The binder covered a patch of helices and adjoining loops on a Nocardioides protein annotated as containing a methylated-DNA-[protein]-cysteine S-methyltransferase DNA binding domain. The binder was a nanobody, numbered here sequentially along its chain. The structures and binding effects below may be plausible, but all were computed and none was measured.

Target sequence: MPTDTVPNLARQAEQILVAIARESVDPITYGELAERLTPEGQRAVPARQIGKVIVEMRDRRGTWSWTPFLTAWVVNADTGEPGEGYFVNGVGDAAAVRAKTHERLVGGIYEA

Starting nanobody: EVQLVESGGGLVQAGGSLRLSCVASGINADTDFMAWYRQPPGNERDWVATILDESITYADSVKGRFTVSRDNAKNTLYLQMNSLEPEDTATYYCWDYWRGIWGQGTLVTVSS

Predicted starting complex, target first:
């Protein structure tokens, strides 16, 4: 079976990442996200496609206006940081974005 | 809903100063994670500065001349612009990262 489309994978990633973000400020790797997006018994989602999923979440408004901030939870295993230019100019501290986003999620502050 | 309203723009001589304001209003309005952008006439919007809690970053072109500050009691973000140059002429916008909303902008014209 072919893998799902990038927009559909982005919707799935959005749900995976919001669940993680509610529980912890700790990120996951691109590889771990790929695993979570891969249906049982199917070929792994390629790493290159994960990059496109991240860009889709960053550039498009998903379920929430703050969906792009969930990309702060996906990091390179080698560096522990998100990929270059991952969502916004001047926001290079992904840990700070995770801390604030987590705080707002547990505090119940959401866009309608 | 949250709205952003910029003010303080106007005509100023080169070398002069202006202070812009961005008031965030509405239910759950805040200025915790915001930015200033500017759009020179006939050009795309350029990033100017970002504030995330206590962390402030600036574009190289304005560093040392512009200062961001915040008054939490008034839900207001400020941009103090000093040593203004004609190339600073632009419509200035504030941006709320959490809500993904822009203000309507305030025009700054720097004459030689």
């Amino acid at each position: 079976m072919p893998t799902d489309t990038v927009p559909n994978l982005a919707r799935q990633a959005e749900q995976i990442l919001v669940a993680i973000a509610r529980e912890s400020v700790d990120p996951i790797t691109y590889g771990e996200l790929a695993e979570r997006l891969t249906p049982e018994g199917q070929r792994a989602v390629p790493a290159r496609q994960i990059g496109k999923v991240i860009v889709e979440m960053r550039d498009r408004r998903g379920t929430w206006s703050w969906t792009p901030f969930l990309t702060a939870w996906v990091v390179n295993a080698d560096t522990g940081e998100p990929g270059e230019g991952y969502f916004v100019n001047g926001v290079g501290d992904a840990a700070a974005v995770r801390a604030k986003t987590h705080e707002r999620l547990v505090g119940g502050i959401y866009e309608a | 809903e949250v709205q952003l309203v910029e003010s303080g723009g106007g005509l100023v001589q080169a070398g002069g100063s202006l202070r812009l304001s961005c008031v965030a209003s509405g239910i759950n309005a805040d200025t915790d994670f915001m930015a200033w952008y500017r759009q020179p006439p006939g050009n795309e919007r350029d990033w100017v500065a970002t504030i995330l809690d206590e962390s402030i970053t600036y574009a190289d072109s304005v560093k040392g001349r512009f200062t961001v500050s915040r008054d939490n009691a008034k839900n207001t973000l400020y941009l103090q612009m000093n040593s203004l140059e004609p190339e600073d002429t632009a419509t200035y916008y504030c941006w709320d990262y959490w809500r993904g909303i822009w203000g309507q902008g305030t025009l700054v014209t720097v004459s030689s």

The starting nanobody had no reliable modelled pose. Each variant was built on, and compared with, the best design so far, called the parent sequence.

## Variant 1: T57Y

The predicted effect of T57Y on binding was positive. A defined complex emerged, with the CDR2 tyrosine lying against the target's Gly90 and Val91. Glycine leaves the backbone exposed, which may have suited a flat ring. This variant became the parent sequence.

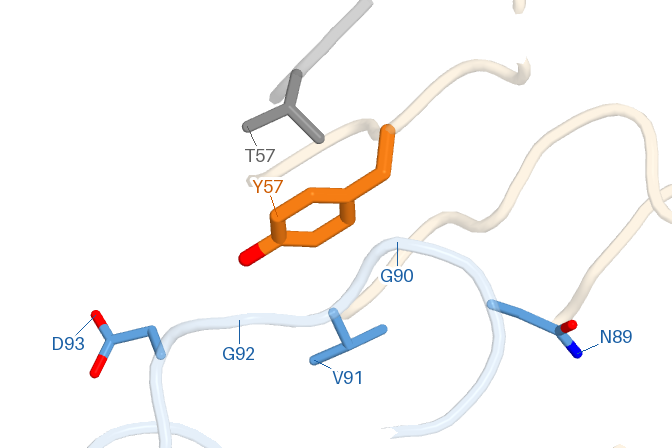
T57Y beside target Gly90 and Val91, with the old side chain gray, the new one orange and target residues blue. Throughout, dashed lines are the polar contacts of just the one model drawn; the text follows the consensus of the predictions, so the two can differ.

## Variant 2: D32F and D53Y

With D32F and D53Y, predicted binding was greatly diminished. Asp32 in CDR1 and Asp53 in CDR2 had both formed salt bridges with the target's Lys100. Neutral rings could not replace that charge pairing, which may explain why no reliable pose remained.

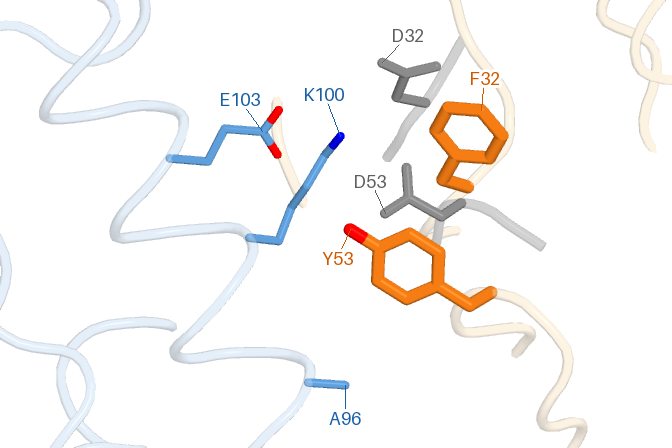
D32F and D53Y near target Ala96, Lys100 and Glu103.

## Variant 3: D32E and F33Y

The thing to know about D32E with F33Y was that it sharply weakened the predicted interaction. In CDR1, Asp32 had paired with the target's Lys100, and Phe33 had rested on its Phe69. The longer acid or the added hydroxyl might have fitted poorly, but no dependable pose was left to distinguish them.

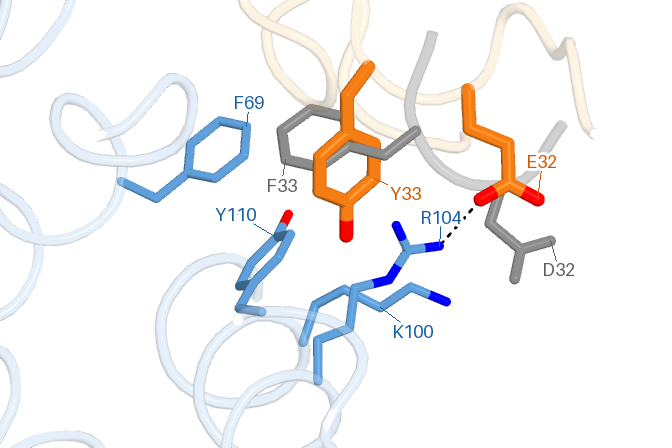
D32E and F33Y near target Phe69, Lys100 and Arg104.

## Variant 4: F33N and Y97A

The F33N and Y97A variant looked like a worse binder than the parent sequence in the model. Phe33 and CDR3's Tyr97 had both contacted the target's Phe69, and Tyr97 had hydrogen-bonded to its Ser65 and Asn89. With both rings gone, the nanobody sat differently, Asn33 and Ala97 meeting target Gln15. Smaller side chains probably covered the original patch poorly.

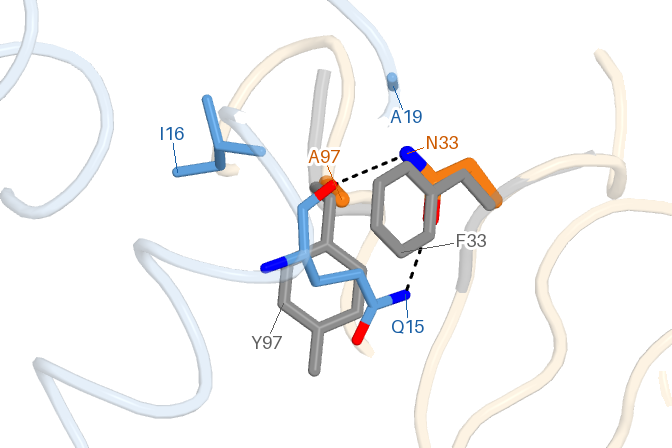
F33N and Y97A near target Gln15, with the old binder laid onto the new pose.

## Variant 5: D30W, L52V and W98Y

The outcome of D30W, L52V and W98Y was a large predicted loss of binding. Asp30 in CDR1 had only grazed the target's Arg104, whereas Leu52 in CDR2 had leaned on its Val97 and Lys100. Trp98 in CDR3 had spanned target Trp66, Thr101, Arg104 and Tyr110. Shrinking two packing residues may have undone the pose, though no single substitution could be blamed.

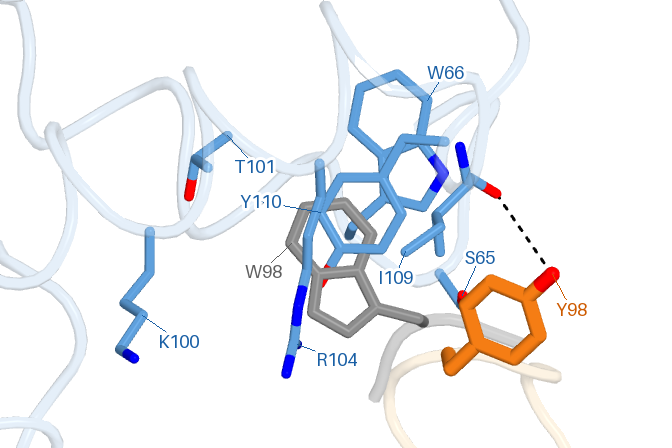
W98Y among target Trp66, Thr101, Arg104 and Tyr110.

## Variant 6: D32E and Y97R

The modelled effect of D32E with Y97R was strongly positive. The longer acid at position 32 traded the target's Lys100 for a salt bridge with its Arg104. Arg97 kept the packing on target Phe69 and replaced tyrosine's hydrogen bonds with backbone-mediated ones to Arg60 and Val91. Arginine's long stem and polar tip plausibly suited a ring bordered by loop backbone.

The binder's Phe33 also gained contact with target Lys100 and Arg104. Both substitutions were carried forward, and Glu32 evidently was not harmful in every setting.

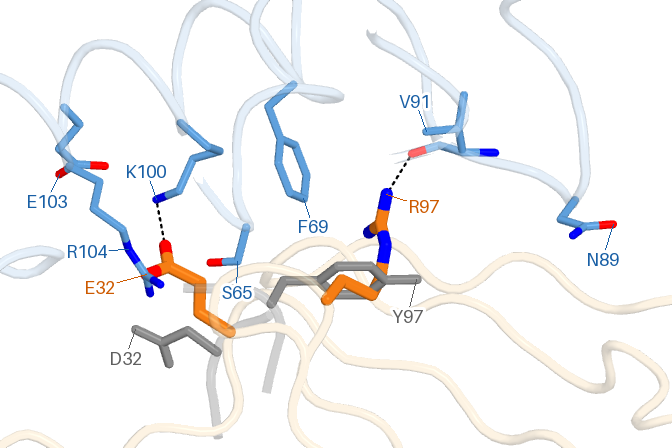
D32E and Y97R near target Phe69, Val91, Lys100 and Arg104.

## Variant 7: T50I

In mutant T50I, predicted binding fell steeply. Thr50 in CDR2 had hydrogen-bonded to the backbone of the target's Asn89 and nestled against its Gly90 and Val91. Isoleucine made no lasting contact, the pose shifted, and the binder's Tyr37 and Trp47 lost their own bonds to Asn89. This loop apparently favored a small side chain with a hydroxyl.

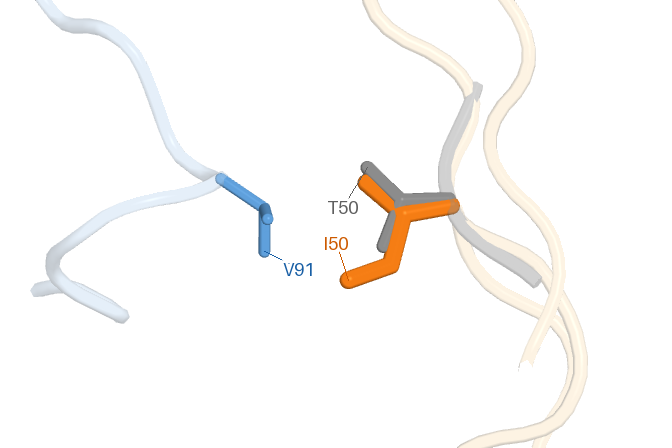
T50I near target Val91, with the old binder laid onto the new pose.

## Variant 8: L52N and R99I

L52N with R99I greatly weakened the modelled interaction and left no credible pose. Leu52 had covered the target's Ala96, Val97 and Lys100, a largely hydrocarbon surface that probably disfavored an amide. Removing CDR3's Arg99 might have eased repulsion from target Arg104, but no benefit showed in this pair.

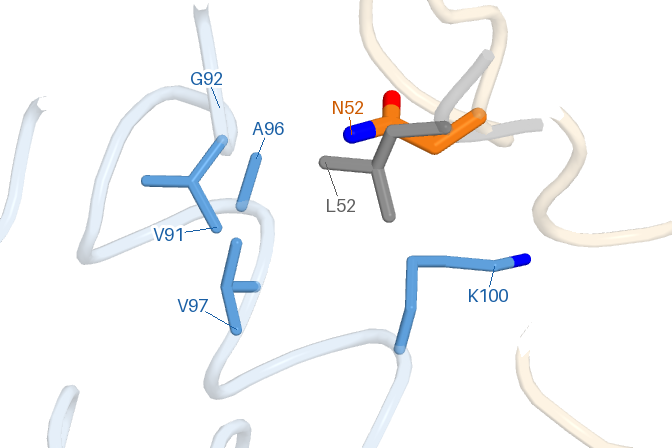
L52N near target Ala96, Val97 and Lys100, with the variant laid onto the earlier pose.

## Variant 9: F33E and G100S

The F33E and G100S variant looked like a far worse binder in the prediction. Phe33 had packed against the target's Phe69, Lys100 and Arg104, while CDR3's Gly100 had only brushed its Arg60 and Ser65. The pose dissolved, perhaps because position 33 needed nonpolar packing despite the positive charges nearby, although serine may have contributed.

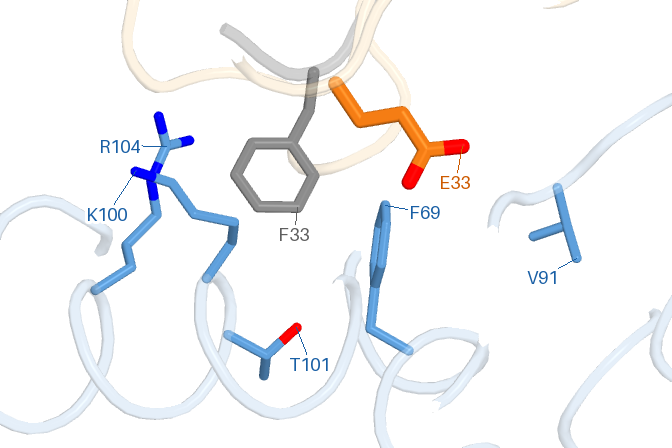
F33E near target Phe69, Lys100 and Arg104, with the variant laid onto the earlier pose.

## Variant 10: D30K and E32Q

The outcome of D30K with E32Q was a severe loss of computed binding. Both CDR1 acids had formed salt bridges with the target's Arg104. Reversing one charge and neutralizing the other presumably turned attraction into repulsion, and no reliable pose survived.

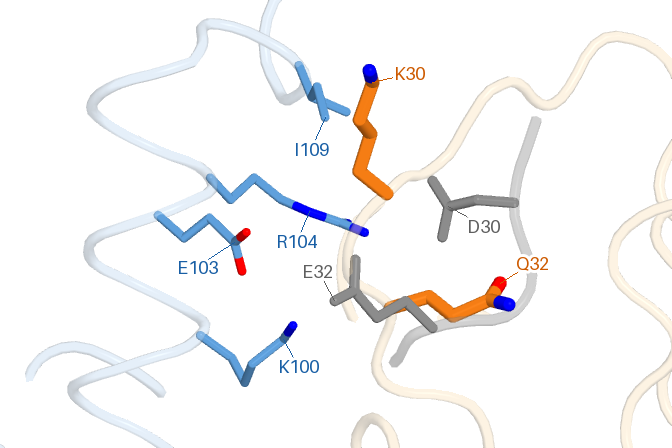
D30K and E32Q near target Lys100 and Arg104, with the variant laid onto the earlier pose.

## Variant 11: E32I and T50L

The predicted effect of E32I with T50L was strongly negative, and the pose became uncertain. Hydrocarbon side chains could supply neither Glu32's salt bridge to the target's Arg104 nor Thr50's hydrogen bond to its Asn89 backbone. Either loss might have sufficed.

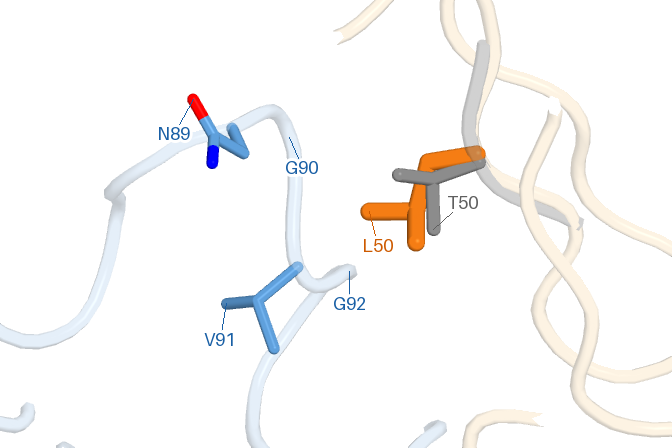
T50L beside target Asn89, Gly90 and Val91, with the variant laid onto the earlier pose.

## Variant 12: F33L and T50L

With F33L and T50L, modelled binding was much diminished. Leucines replaced both the ring against the target's Phe69 and the hydroxyl bonded to its Asn89, and no trustworthy pose was found. Since T50I alone had been damaging, position 50 was a plausible cause, leaving Leu33 hard to judge.

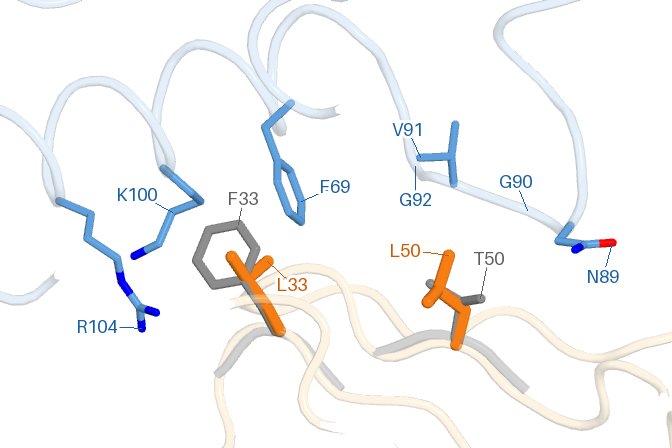
F33L and T50L near target Phe69 and Asn89, with the variant laid onto the earlier pose.

## Variant 13: I27L, F33M and Y57S

The thing to know about I27L, F33M and Y57S was that together they strengthened the predicted interaction. Position 27 in CDR1 made no persistent contact before or after. Met33 retained phenylalanine's packing on the target's Phe69, Lys100 and Arg104, so a flexible nonpolar chain could serve there. Ser57 kept target Gly90 but gave up contacts with Gly92 and Asp93.

The binder's Glu32 gained packing on target Lys100, yet the contacts did not clearly explain the improvement. All three substitutions entered the parent sequence.

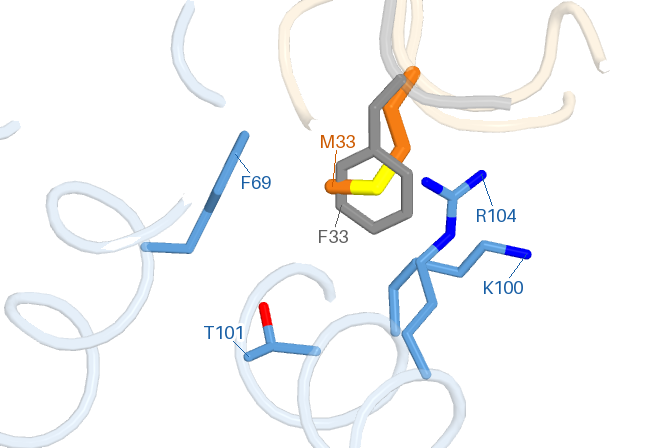
F33M among target Phe69, Lys100 and Arg104.

## Variant 14: W95F and G100A

The W95F and G100A variant looked like a better binder than the parent sequence in the model. In CDR3, Phe95 rested on the target's Arg60 as tryptophan had, and Ala100, like glycine, only skimmed its Arg60 and Ser65. The binder's Tyr37 lost a hydrogen bond to target Asn89. These contacts did not account for the gain. Both substitutions were kept.

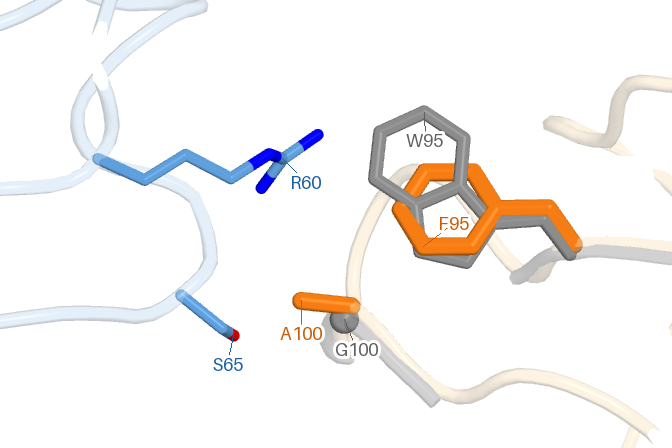
W95F and G100A near target Arg60 and Ser65.

## Variant 15: D30Y and L52K

The outcome of D30Y with L52K was a large predicted loss of binding, with no settled pose. Tyrosine removed Asp30's salt bridge to the target's Arg104. Lysine brought a positive charge where Leu52 had packed on target Ala96, Val97 and Lys100, probably a poor match for all three.

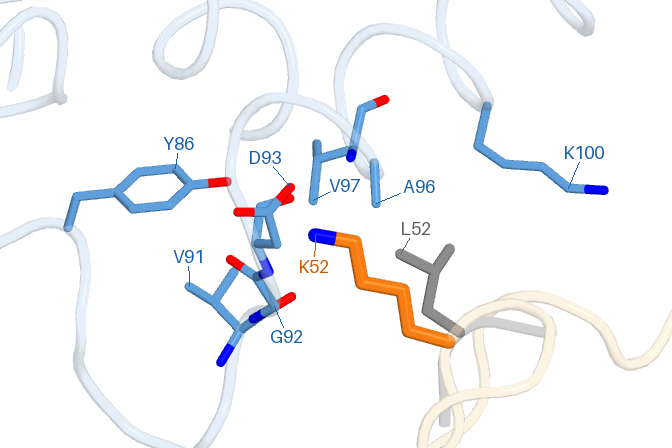
L52K near target Ala96, Val97 and Lys100, with the variant laid onto the earlier pose.

## Variant 16: W98Y

The computed effect of W98Y was strongly negative. Trp98 had contacted the target's Trp66, Phe69, Thr101, Arg104, Leu105 and Tyr110, with a backbone hydrogen bond to Ser65. Tyrosine hydrogen-bonded to Thr101 and Tyr110 but lost Ser65, Trp66, Arg104 and Leu105. The pose shifted, pulling the binder's Met33 off target Phe69 and Arg104. New polar contacts apparently could not replace the broad indole surface.

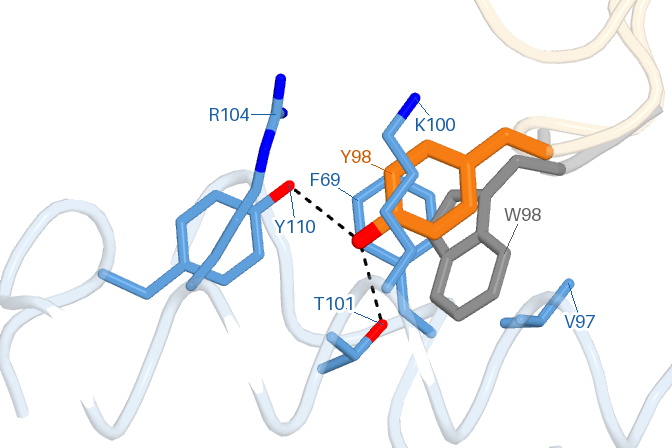
W98Y near target Phe69, Thr101 and Tyr110, with the old binder laid onto the new pose.

## Variant 17: D30N, L52V and R97K

In the D30N, L52V and R97K mutant, predicted binding was diminished. Asn30 reduced the salt bridge with the target's Arg104 to a hydrogen bond, while Val52 kept leucine's partners. Lys97 still touched target Phe69 but bonded to the backbone of Gly90 instead of Val91, and the binder's Thr50 switched from Asn89 to Gly90. The lost charge pair or the rearranged loop contacts could have been responsible.

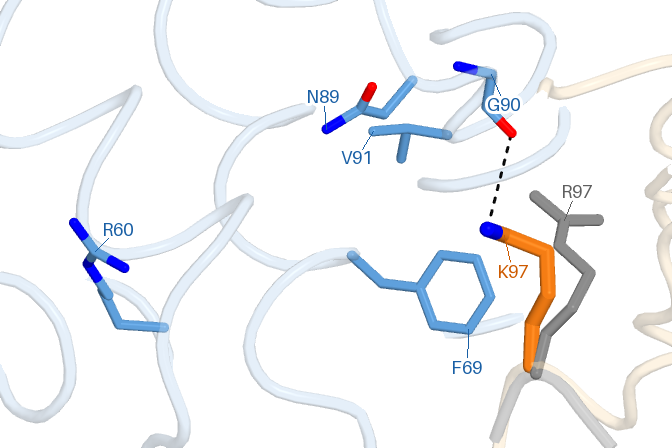
R97K near target Phe69, Gly90 and Val91.

## Variant 18: L52D

L52D greatly weakened the predicted interaction, leaving no reliable pose. Leu52 had lain across the target's Ala96, Val97 and Lys100. Although aspartate might have paired with the lysine, burying a charge against the nonpolar residues probably cost more.

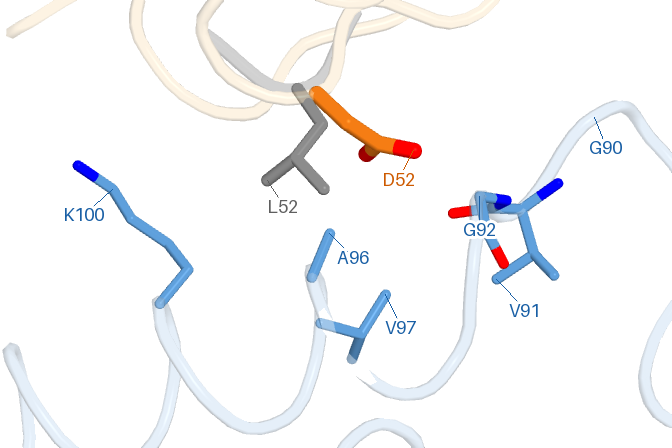
L52D near target Ala96, Val97 and Lys100, with the variant laid onto the earlier pose.

## What the target favored

Variant 14 was the best overall, with a confident modelled interface and far better predicted binding than the start. It carried I27L, D32E, F33M, T57S, W95F, Y97R and G100A.

Final nanobody: EVQLVESGGGLVQAGGSLRLSCVASGLNADTEMMAWYRQPPGNERDWVATILDESISYADSVKGRFTVSRDNAKNTLYLQMNSLEPEDTATYYCFDRWRAIWGQGTLVTVSS

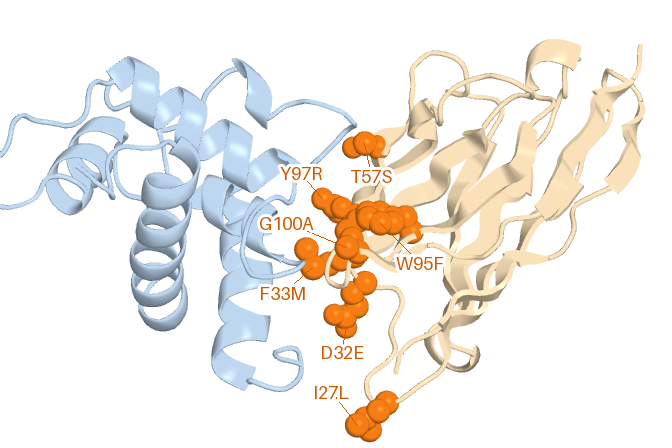
The final complex, with the target pale blue, the binder pale orange and side chains changed from the start as orange spheres.

The predictions favored tryptophan at binder position 98, spread across the target's helical patch from Trp66 to Tyr110, and threonine at 50, bonded to its Asn89 backbone. Position 52 suited a nonpolar side chain against target Ala96 and Val97. Single substitutions supported these three preferences most directly.

Combined substitutions suggested keeping acids at binder positions 30, 32 and 53, facing target Lys100 and Arg104. They also pointed to methionine or phenylalanine at 33 and arginine at 97, both against target Phe69. The predictions disfavored a smaller ring at 98, larger hydrocarbon side chains at 50, polar or charged residues at 33 and 52, and removal of the acids facing the basic helix.